# Reading side-chain substitutions in a thioesterase minibinder

The starting design was a 94-residue minibinder modelled against 4-hydroxybenzoyl-CoA thioesterase from Bacillales. All structures and binding effects described here were computed, not measured.

Target sequence: MVQNTVHLKVHWGDTDMAGIIYYPTYMKWFDIGMLTLVNEMGVSVLDLFHNEKIGLPLLDAGVTCRKPLLYNDDVRVVSRVTEVKNKTFRLEHEVYRGDELVANGHEVRGWVQFDDKGNLKAVPIPDDVRELFLQEKVLST

Starting binder: GDYIILIAKIYKGIDTLRMRYVFDSDDEDSFDDYDDEPEDASESFIEHEDGSVSMYMKSKRKDGFISSSELFKFFSKFYNRFQSLLFLYWRRRH

Here is the predicted structure of the unmutated complex.
């Protein structure tokens, strides 16, 4: 299935008073990884939201923090689609500092349509998008 | 309405943080993937027999889905509360 890498840095706003990465920051980084993967595979997230009224809300997420990251550390977030169901898809995420795996996690996202009133309904992932998720391809490194 | 289940756990210096969003709408098979849901208590802080410490919280949501900024804010509030409870737990043992 499809994979993508984003390069990020730990900023002051990402750390707690111990100077260590504030753990909810990983959820922000996983979101960036997911959205970048979707854009890079050729599906405009903006078009989904504005034109097709499709959001990709979280249904489940988790992170295991194995080693502390510090201010100004450079990291790679490697995001990979691991499962595509009818109305949901799953990603695994790995966070590296150099060759060191410092954290890993997952996300389950829905394919959800919203109306003008903000009501939500899960809908099937389109076949063309499903095919993009399932391809054995490494996008950006 | 919709609700969110949040779980934080620490074991042997490894921390985990987890969230599940539960819709108040019909039957979506893909949304029932979780077998190991916490109990229906709104909040619990638990010391387990294996020496791990966990917290879970069930929080009611108003309408809509979670944006990335709302996700960060929601996890931040939960994580800050978990850290506060860990500090009080540590003080009781100290």
């Amino acid at each position: 299935m499809v994979q993508n890498t984003v390069h990020l840095k730990v900023h002051w706003g990402d750390t707690d008073m111990a100077g260590i990465i504030y753990y909810p920051t990983y959820m922000k980084w996983f979101d960036i990884g997911m959205l970048t993967l979707v854009n890079e595979m050729g599906v405009s997230v903006l078009d989904l939201f504005h034109n097709e009224k499709i959001g990709l809300p979280l249904l489940d997420a988790g992170v295991t923090c194995r080693k502390p990251l510090l201010y100004n550390d450079d990291v790679r977030v490697v995001s990979r689609v691991t499962e595509v169901k009818n109305k949901t898809f799953r990603l695994e995420h790995e966070v590296y500092r150099g060759d060191e795996l410092v954290a890993n996690g997952h996300e389950v996202r829905g394919w959800v349509q919203f109306d003008d009133k903000g009501n939500l309904k899960a809908v099937p992932i389109p076949d063309d998008v499903r095919e993009l998720f399932l391809q054995e391809k490494v996008l950006s490194t | 309405g919709d609700y969110i289940i949040l779980i934080a756990k620490i074991y042997k210096g490894i921390d985990t943080l987890r969230m599940r969003y539960v819709f108040d709408s019909d039957d979506e098979d893909s949304f029932d993937d979780y077998d190991d849901e916490p109990e229906d208590a709104s909040e619990s802080f638990i010391e387990h027999e294996d020496g791990s410490v966990s917290m879970y919280m069930k929080s009611k949501r108003k309408d809509g889905f979670i944006s990335s900024s709302e996700l960060f804010k929601f996890f931040s509030k939960f994580y800050n509360r978990f850290q506060s409870l860990l500090f009080l737990y540590w003080r009781r043992r100290h």

The binder's second strand paired with a target strand through backbone hydrogen bonds to Leu59, Ala61, Val63 and Cys65. Binder Arg18 and Arg20 formed salt bridges with target Asp60, while the binder's helix lay against target Tyr22, Tyr23, Pro24 and Met27.

Each round was compared with the parent, meaning the best design up to that point.

## Round 1: p.Tyr21Phe

Binder Tyr21 rested against target Leu59 and paired with its backbone. Predicted affinity was lower with phenylalanine, so tyrosine stayed. The variant could not be placed reliably on the target, leaving the hydroxyl's role unexplained.

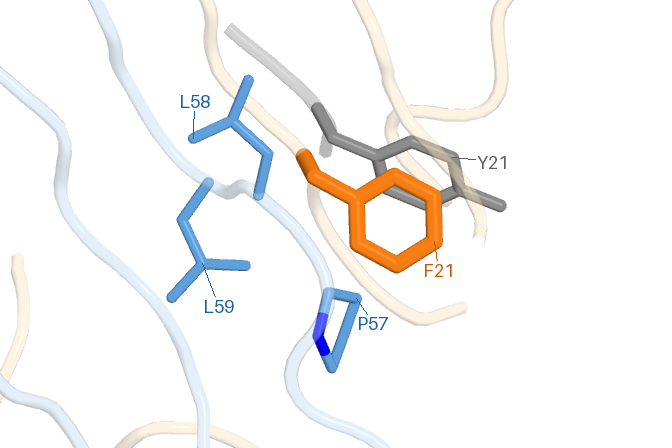
The p.Tyr21Phe site, with the old side chain gray, the new one orange, and target Pro57, Leu58 and Leu59 blue. Throughout, dashed lines are the polar contacts of just the one model drawn; the text follows the consensus of the predictions, so the two can differ.

## Round 2: p.Asp15Met

Binder Asp15 touched target Tyr23 and paired with the backbone of Cys65. The variant was predicted to bind much more tightly and became the parent. Methionine kept these contacts, with some rearrangement elsewhere. A nonpolar side chain probably suited the aromatic neighbor better than a carboxylate, which is costly to remove from water.

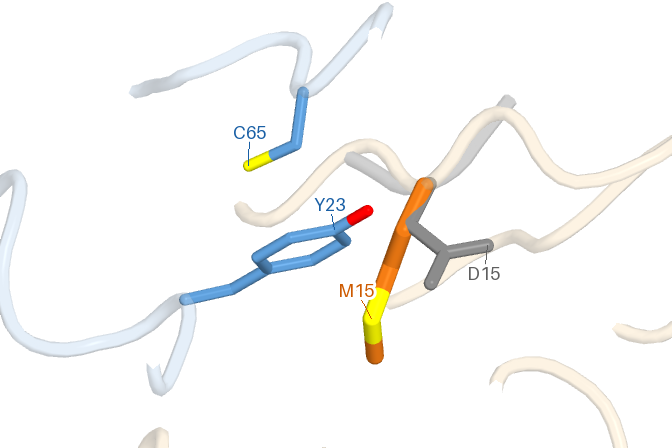
The p.Asp15Met site with target Tyr23 and Cys65.

## Round 3: p.Leu86Trp

In the parent's helix, Leu86 leaned on target Tyr23. Tryptophan was computed to be unfavorable and was dropped. It contacted target Pro68 instead, suggesting that the larger ring did not fit where leucine had sat.

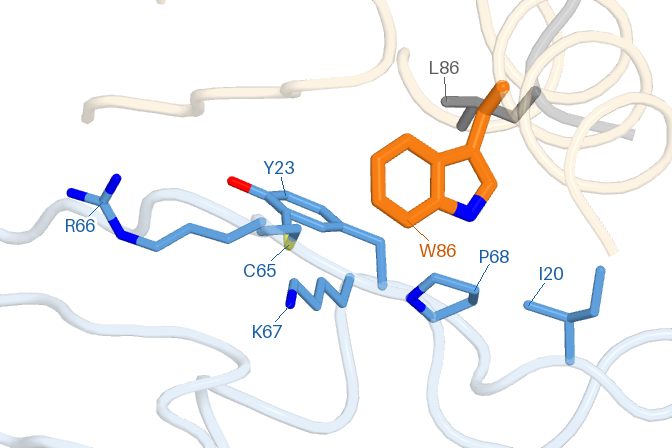
The p.Leu86Trp site with nearby target residues, including Tyr23 and Pro68.

## Round 4: p.Arg18Met

Binder Arg18 formed a salt bridge with target Asp60 and touched His106. Methionine was predicted to be severely damaging, and arginine remained. No dependable binding arrangement emerged, plausibly because a nonpolar side chain could not replace the charge pairing.

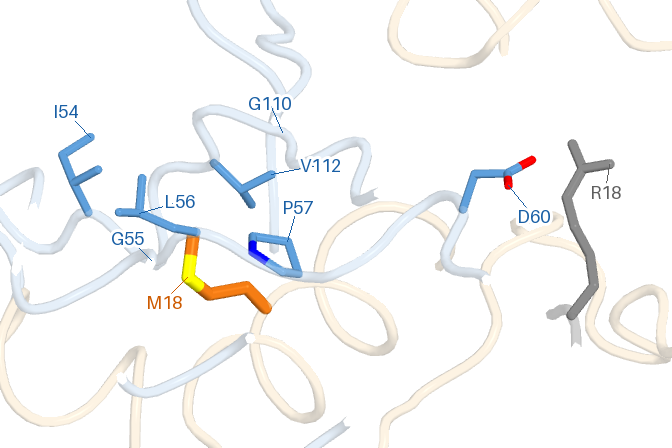
The p.Arg18Met variant overlaid on the parent's pose, with target residues including Pro57 and Asp60.

## Round 5: p.Asn80Ser

Asn80, on the binder's helix, hydrogen-bonded to target Tyr22. Serine was predicted to be tolerated without clear benefit, so the parent stood. It made an equivalent bond, suggesting that either small polar residue could serve.

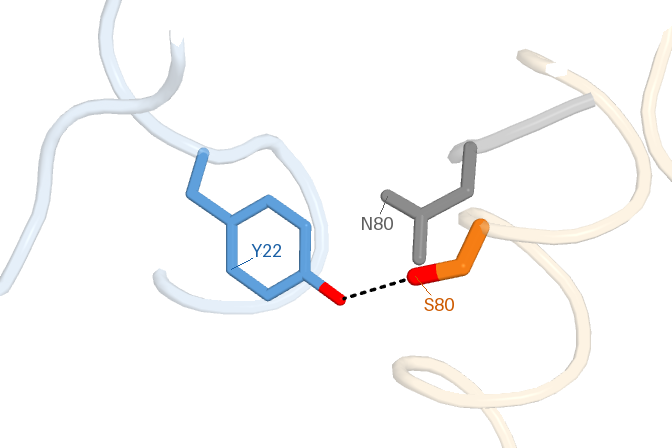
The p.Asn80Ser site with target Tyr22.

## Round 6: p.Phe72Tyr

Phe72 of the binder's helix sat against target Tyr22, Pro24 and Thr25. Predicted affinity was much higher with tyrosine, which was carried forward.

The ring exchanged its contact with target Thr25 for one with Lys28, and binder Ile66 gained a backbone hydrogen bond to target Leu58. A polar ring tip may have suited the lysine's surroundings while preserving the packing on proline.

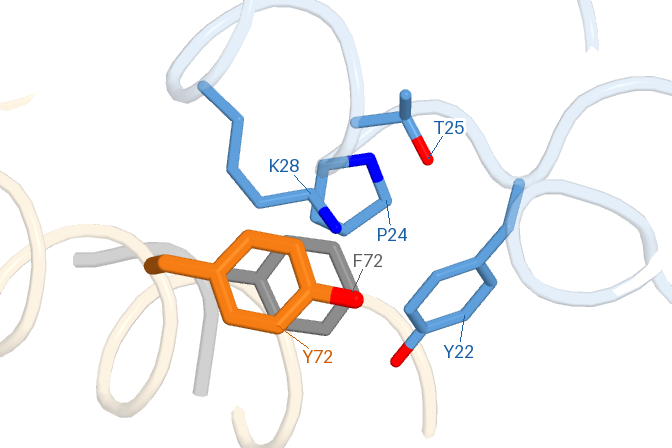
The p.Phe72Tyr site with target Tyr22, Pro24, Thr25 and Lys28.

## Round 7: p.Phe31Ser and p.Leu71Trp

In the parent, loop residue Phe31 had no persistent target contact, while helix residue Leu71 touched target Met27 and Leu58. Predicted affinity was essentially unchanged, and neither substitution was kept.

Binder Ser31 also lacked stable contacts. Trp71 reached along target Leu58 to Ala61 and hydrogen-bonded to the Leu58 backbone, but binder Ile66 lost its own bond there. Gains and losses may have cancelled.

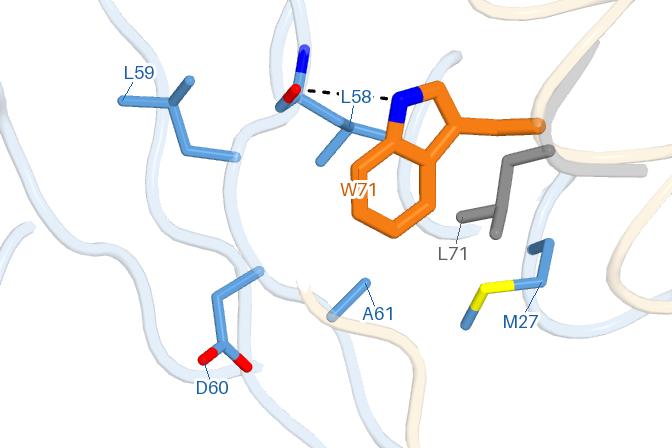
The p.Leu71Trp site with target Met27 and Leu58 through Ala61.

## Round 8: p.Phe75Ile

Phe75, on the binder's helix, covered target Pro24 and Met27. The isoleucine variant was predicted to bind more weakly and was set aside. It reached the same residues, but its short, branched shape may have fitted them less well.

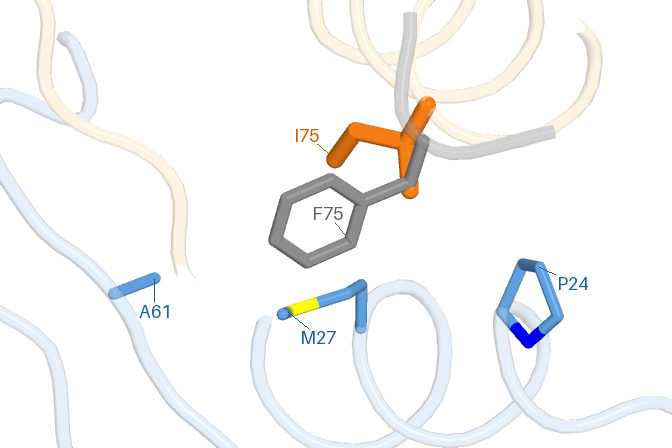
The p.Phe75Ile site with target Pro24, Met27 and Ala61.

## Round 9: p.Phe75Leu

Leucine next replaced binder Phe75 over target Pro24 and Met27. This was computed to be unfavorable, leaving the parent in place. Leucine kept those partners and added a backbone hydrogen bond with target Tyr23, but binder Tyr72 lost contact with target Lys28. Branching may again have disturbed the fit.

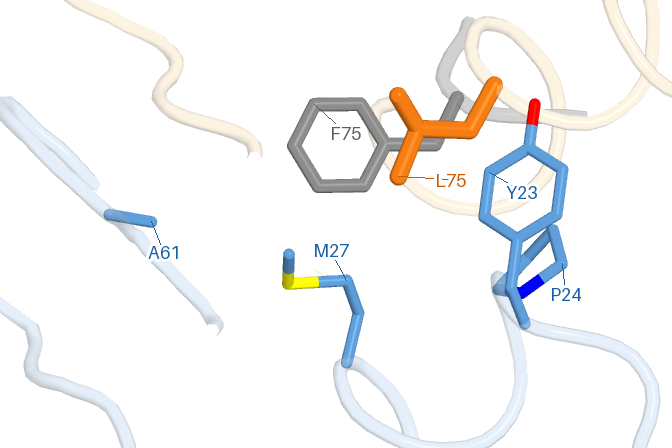
The p.Phe75Leu site with target Tyr23, Pro24 and Met27.

## Round 10: p.Ile66Leu and p.Ser68Asp

Binder loop residue Ile66 touched target Leu58 and bonded to its backbone, while helix residue Ser68 hydrogen-bonded to target Asp31 and Arg109. The pair lowered predicted affinity and was discarded.

Binder Leu66 made no lasting contact. Asp68 formed a salt bridge with target Arg109 but lay near the negative Asp31. Charge repulsion, the lost loop contact or both could have been responsible.

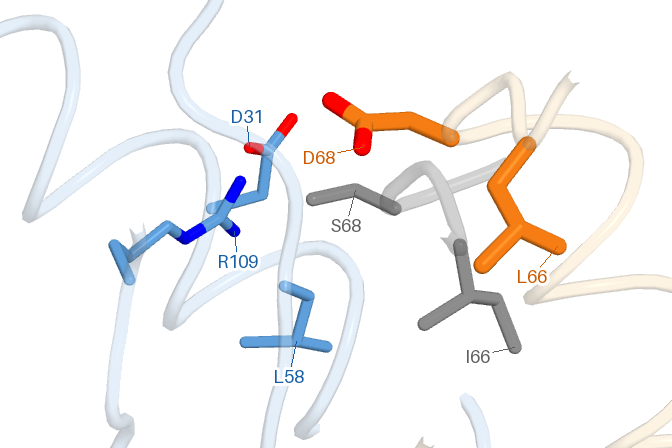
The p.Ile66Leu and p.Ser68Asp sites with target Asp31, Leu58 and Arg109.

## Round 11: p.Met15Trp

Binder Met15 lay against target Tyr23 and paired with the Cys65 backbone. Tryptophan was computed to be about neutral, so methionine stayed. The same contacts persisted, suggesting that nonpolar character mattered more here than exact shape.

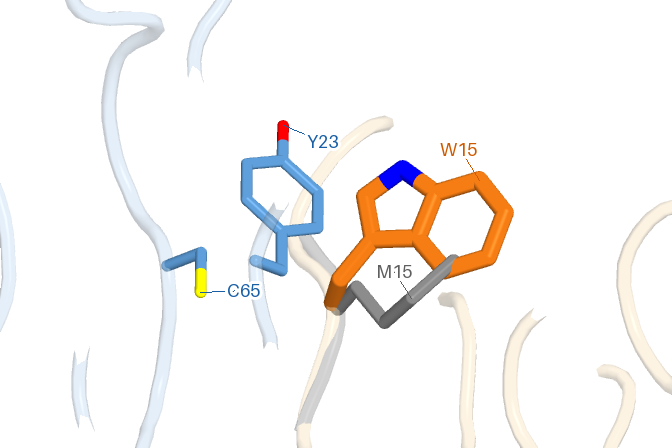
The p.Met15Trp site with target Tyr23 and Cys65.

## Round 12: p.Met19Phe

Met19, in the binder's pairing strand, touched target Leu58 and Asp60 and bonded to the Ala61 backbone. Phenylalanine was predicted to be damaging and was not retained. It added contact with target Leu59, but binder Ile66 lost its bond to target Leu58. The rigid ring may have crowded this region.

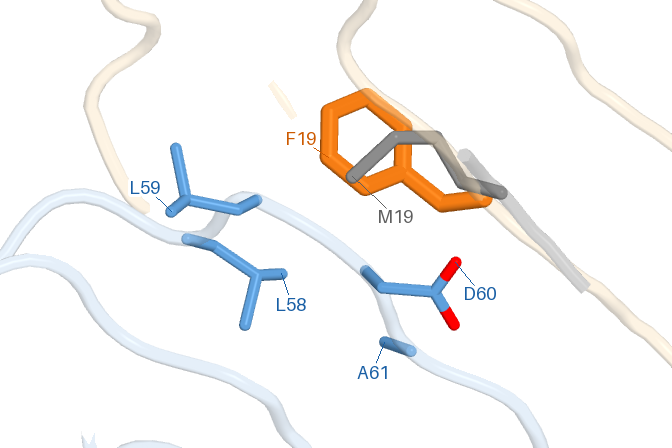
The p.Met19Phe site with target Leu58 through Ala61.

## Round 13: p.Asp63Gly and p.Phe75Met

Binder loop residue Asp63 only grazed target Leu120, while Phe75 rested on target Pro24 and Met27. Together the substitutions were predicted to be advantageous, and both entered the parent.

Contacts were essentially unchanged and did not explain the gain. Unbranched methionine may have adapted better to the surface, or glycine may have relaxed the loop, but neither was tested alone.

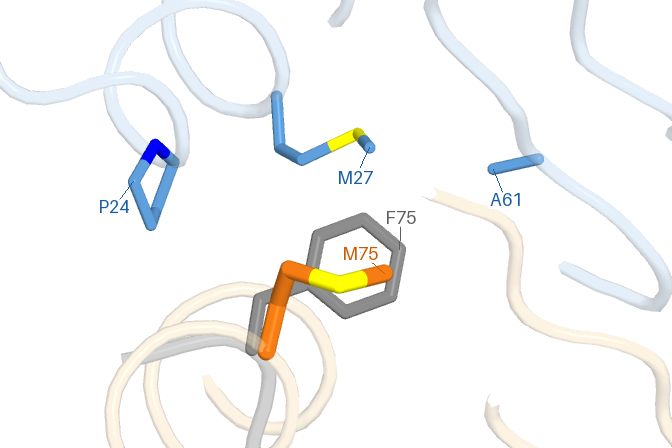
The p.Phe75Met site with target Pro24, Met27 and Ala61.

## Round 14: p.Ser68Arg

Binder Ser68 linked target Asp31 and Arg109 through hydrogen bonds. With arginine, the design was predicted to bind far more weakly, so serine remained. Arginine formed a salt bridge with target Asp31, but the Arg109 bond disappeared and the binder shifted. This site, flanked by opposite charges, probably suited a small neutral residue.

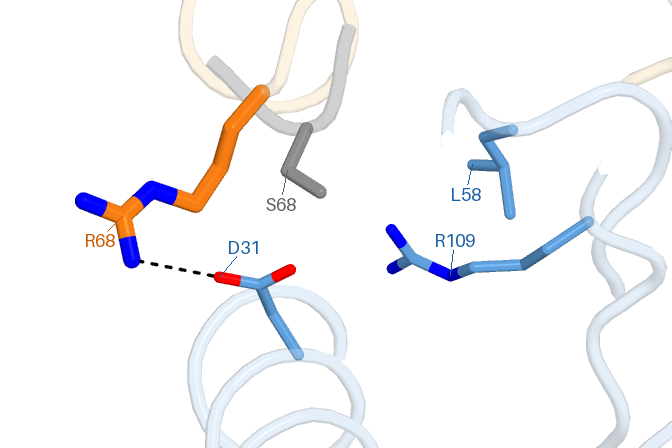
The p.Ser68Arg site with target Asp31, Leu58 and Arg109.

## Round 15: p.Arg18His

Binder Arg18 paired with the charge of target Asp60 and now touched Gly62. Predicted affinity was lower with histidine, which was dropped. Histidine touched and hydrogen-bonded to Asp60 without a salt bridge. Together with the methionine result, this suggested a preference for positive charge.

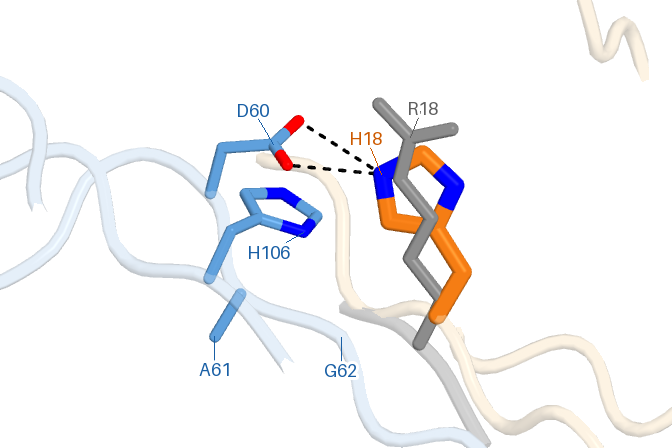
The p.Arg18His site with target Asp60, Gly62 and His106.

## Round 16: p.Met19Phe and p.Tyr79Phe

Binder Met19 bonded to the backbone of target Ala61, and helix residue Tyr79 spanned target Tyr22, Tyr23 and Pro24. The combination was computed to be strongly unfavorable, and the parent stood.

Binder Phe19 pressed against target Leu59 through Ala61, while Phe79 retained only target Tyr22. The setback exceeded that of p.Met19Phe alone, hinting that the tyrosine hydroxyl mattered, although the parents differed.

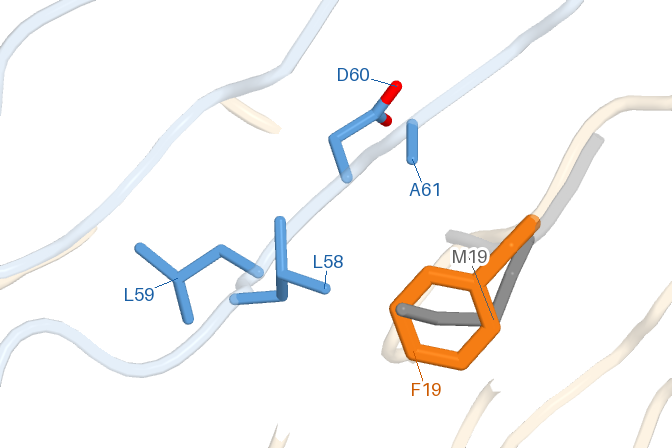
The p.Met19Phe site with target Leu58, Leu59, Asp60 and Ala61.

## The best design and what the predictions favored

The best design came from round 13 and carried p.Asp15Met, p.Asp63Gly, p.Phe72Tyr and p.Phe75Met. Its predicted affinity was much higher than the starting design's, and its interface was modelled with confidence.

Final binder: GDYIILIAKIYKGIMTLRMRYVFDSDDEDSFDDYDDEPEDASESFIEHEDGSVSMYMKSKRKGGFISSSELYKFMSKFYNRFQSLLFLYWRRRH

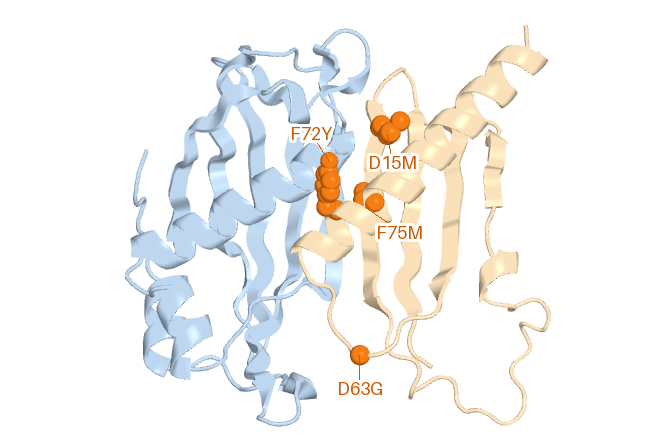
The final complex, with the target pale blue, the binder pale orange and side chains differing from the start as orange spheres.

The predictions favored a binder strand paired along target Leu59 to Cys65. On that strand, they preferred a sizeable nonpolar residue at position 15 against target Tyr23, arginine at 18 beside target Asp60, flexible methionine at 19 and tyrosine at 21.

On the binder's helix, they favored small, neutral serine at 68 and tyrosine at 72, near target Pro24 and Lys28. Methionine at 75 fared well alongside glycine at loop position 63. Tyrosine was probably preferable at 79, while asparagine or serine served at 80.

The predictions argued against aspartate at binder position 15, loss of charge at 18, phenylalanine at 19 or 21, branched aliphatic residues at 75 and tryptophan at 86. At 68, they disfavored arginine and possibly aspartate, even though each formed a new salt bridge.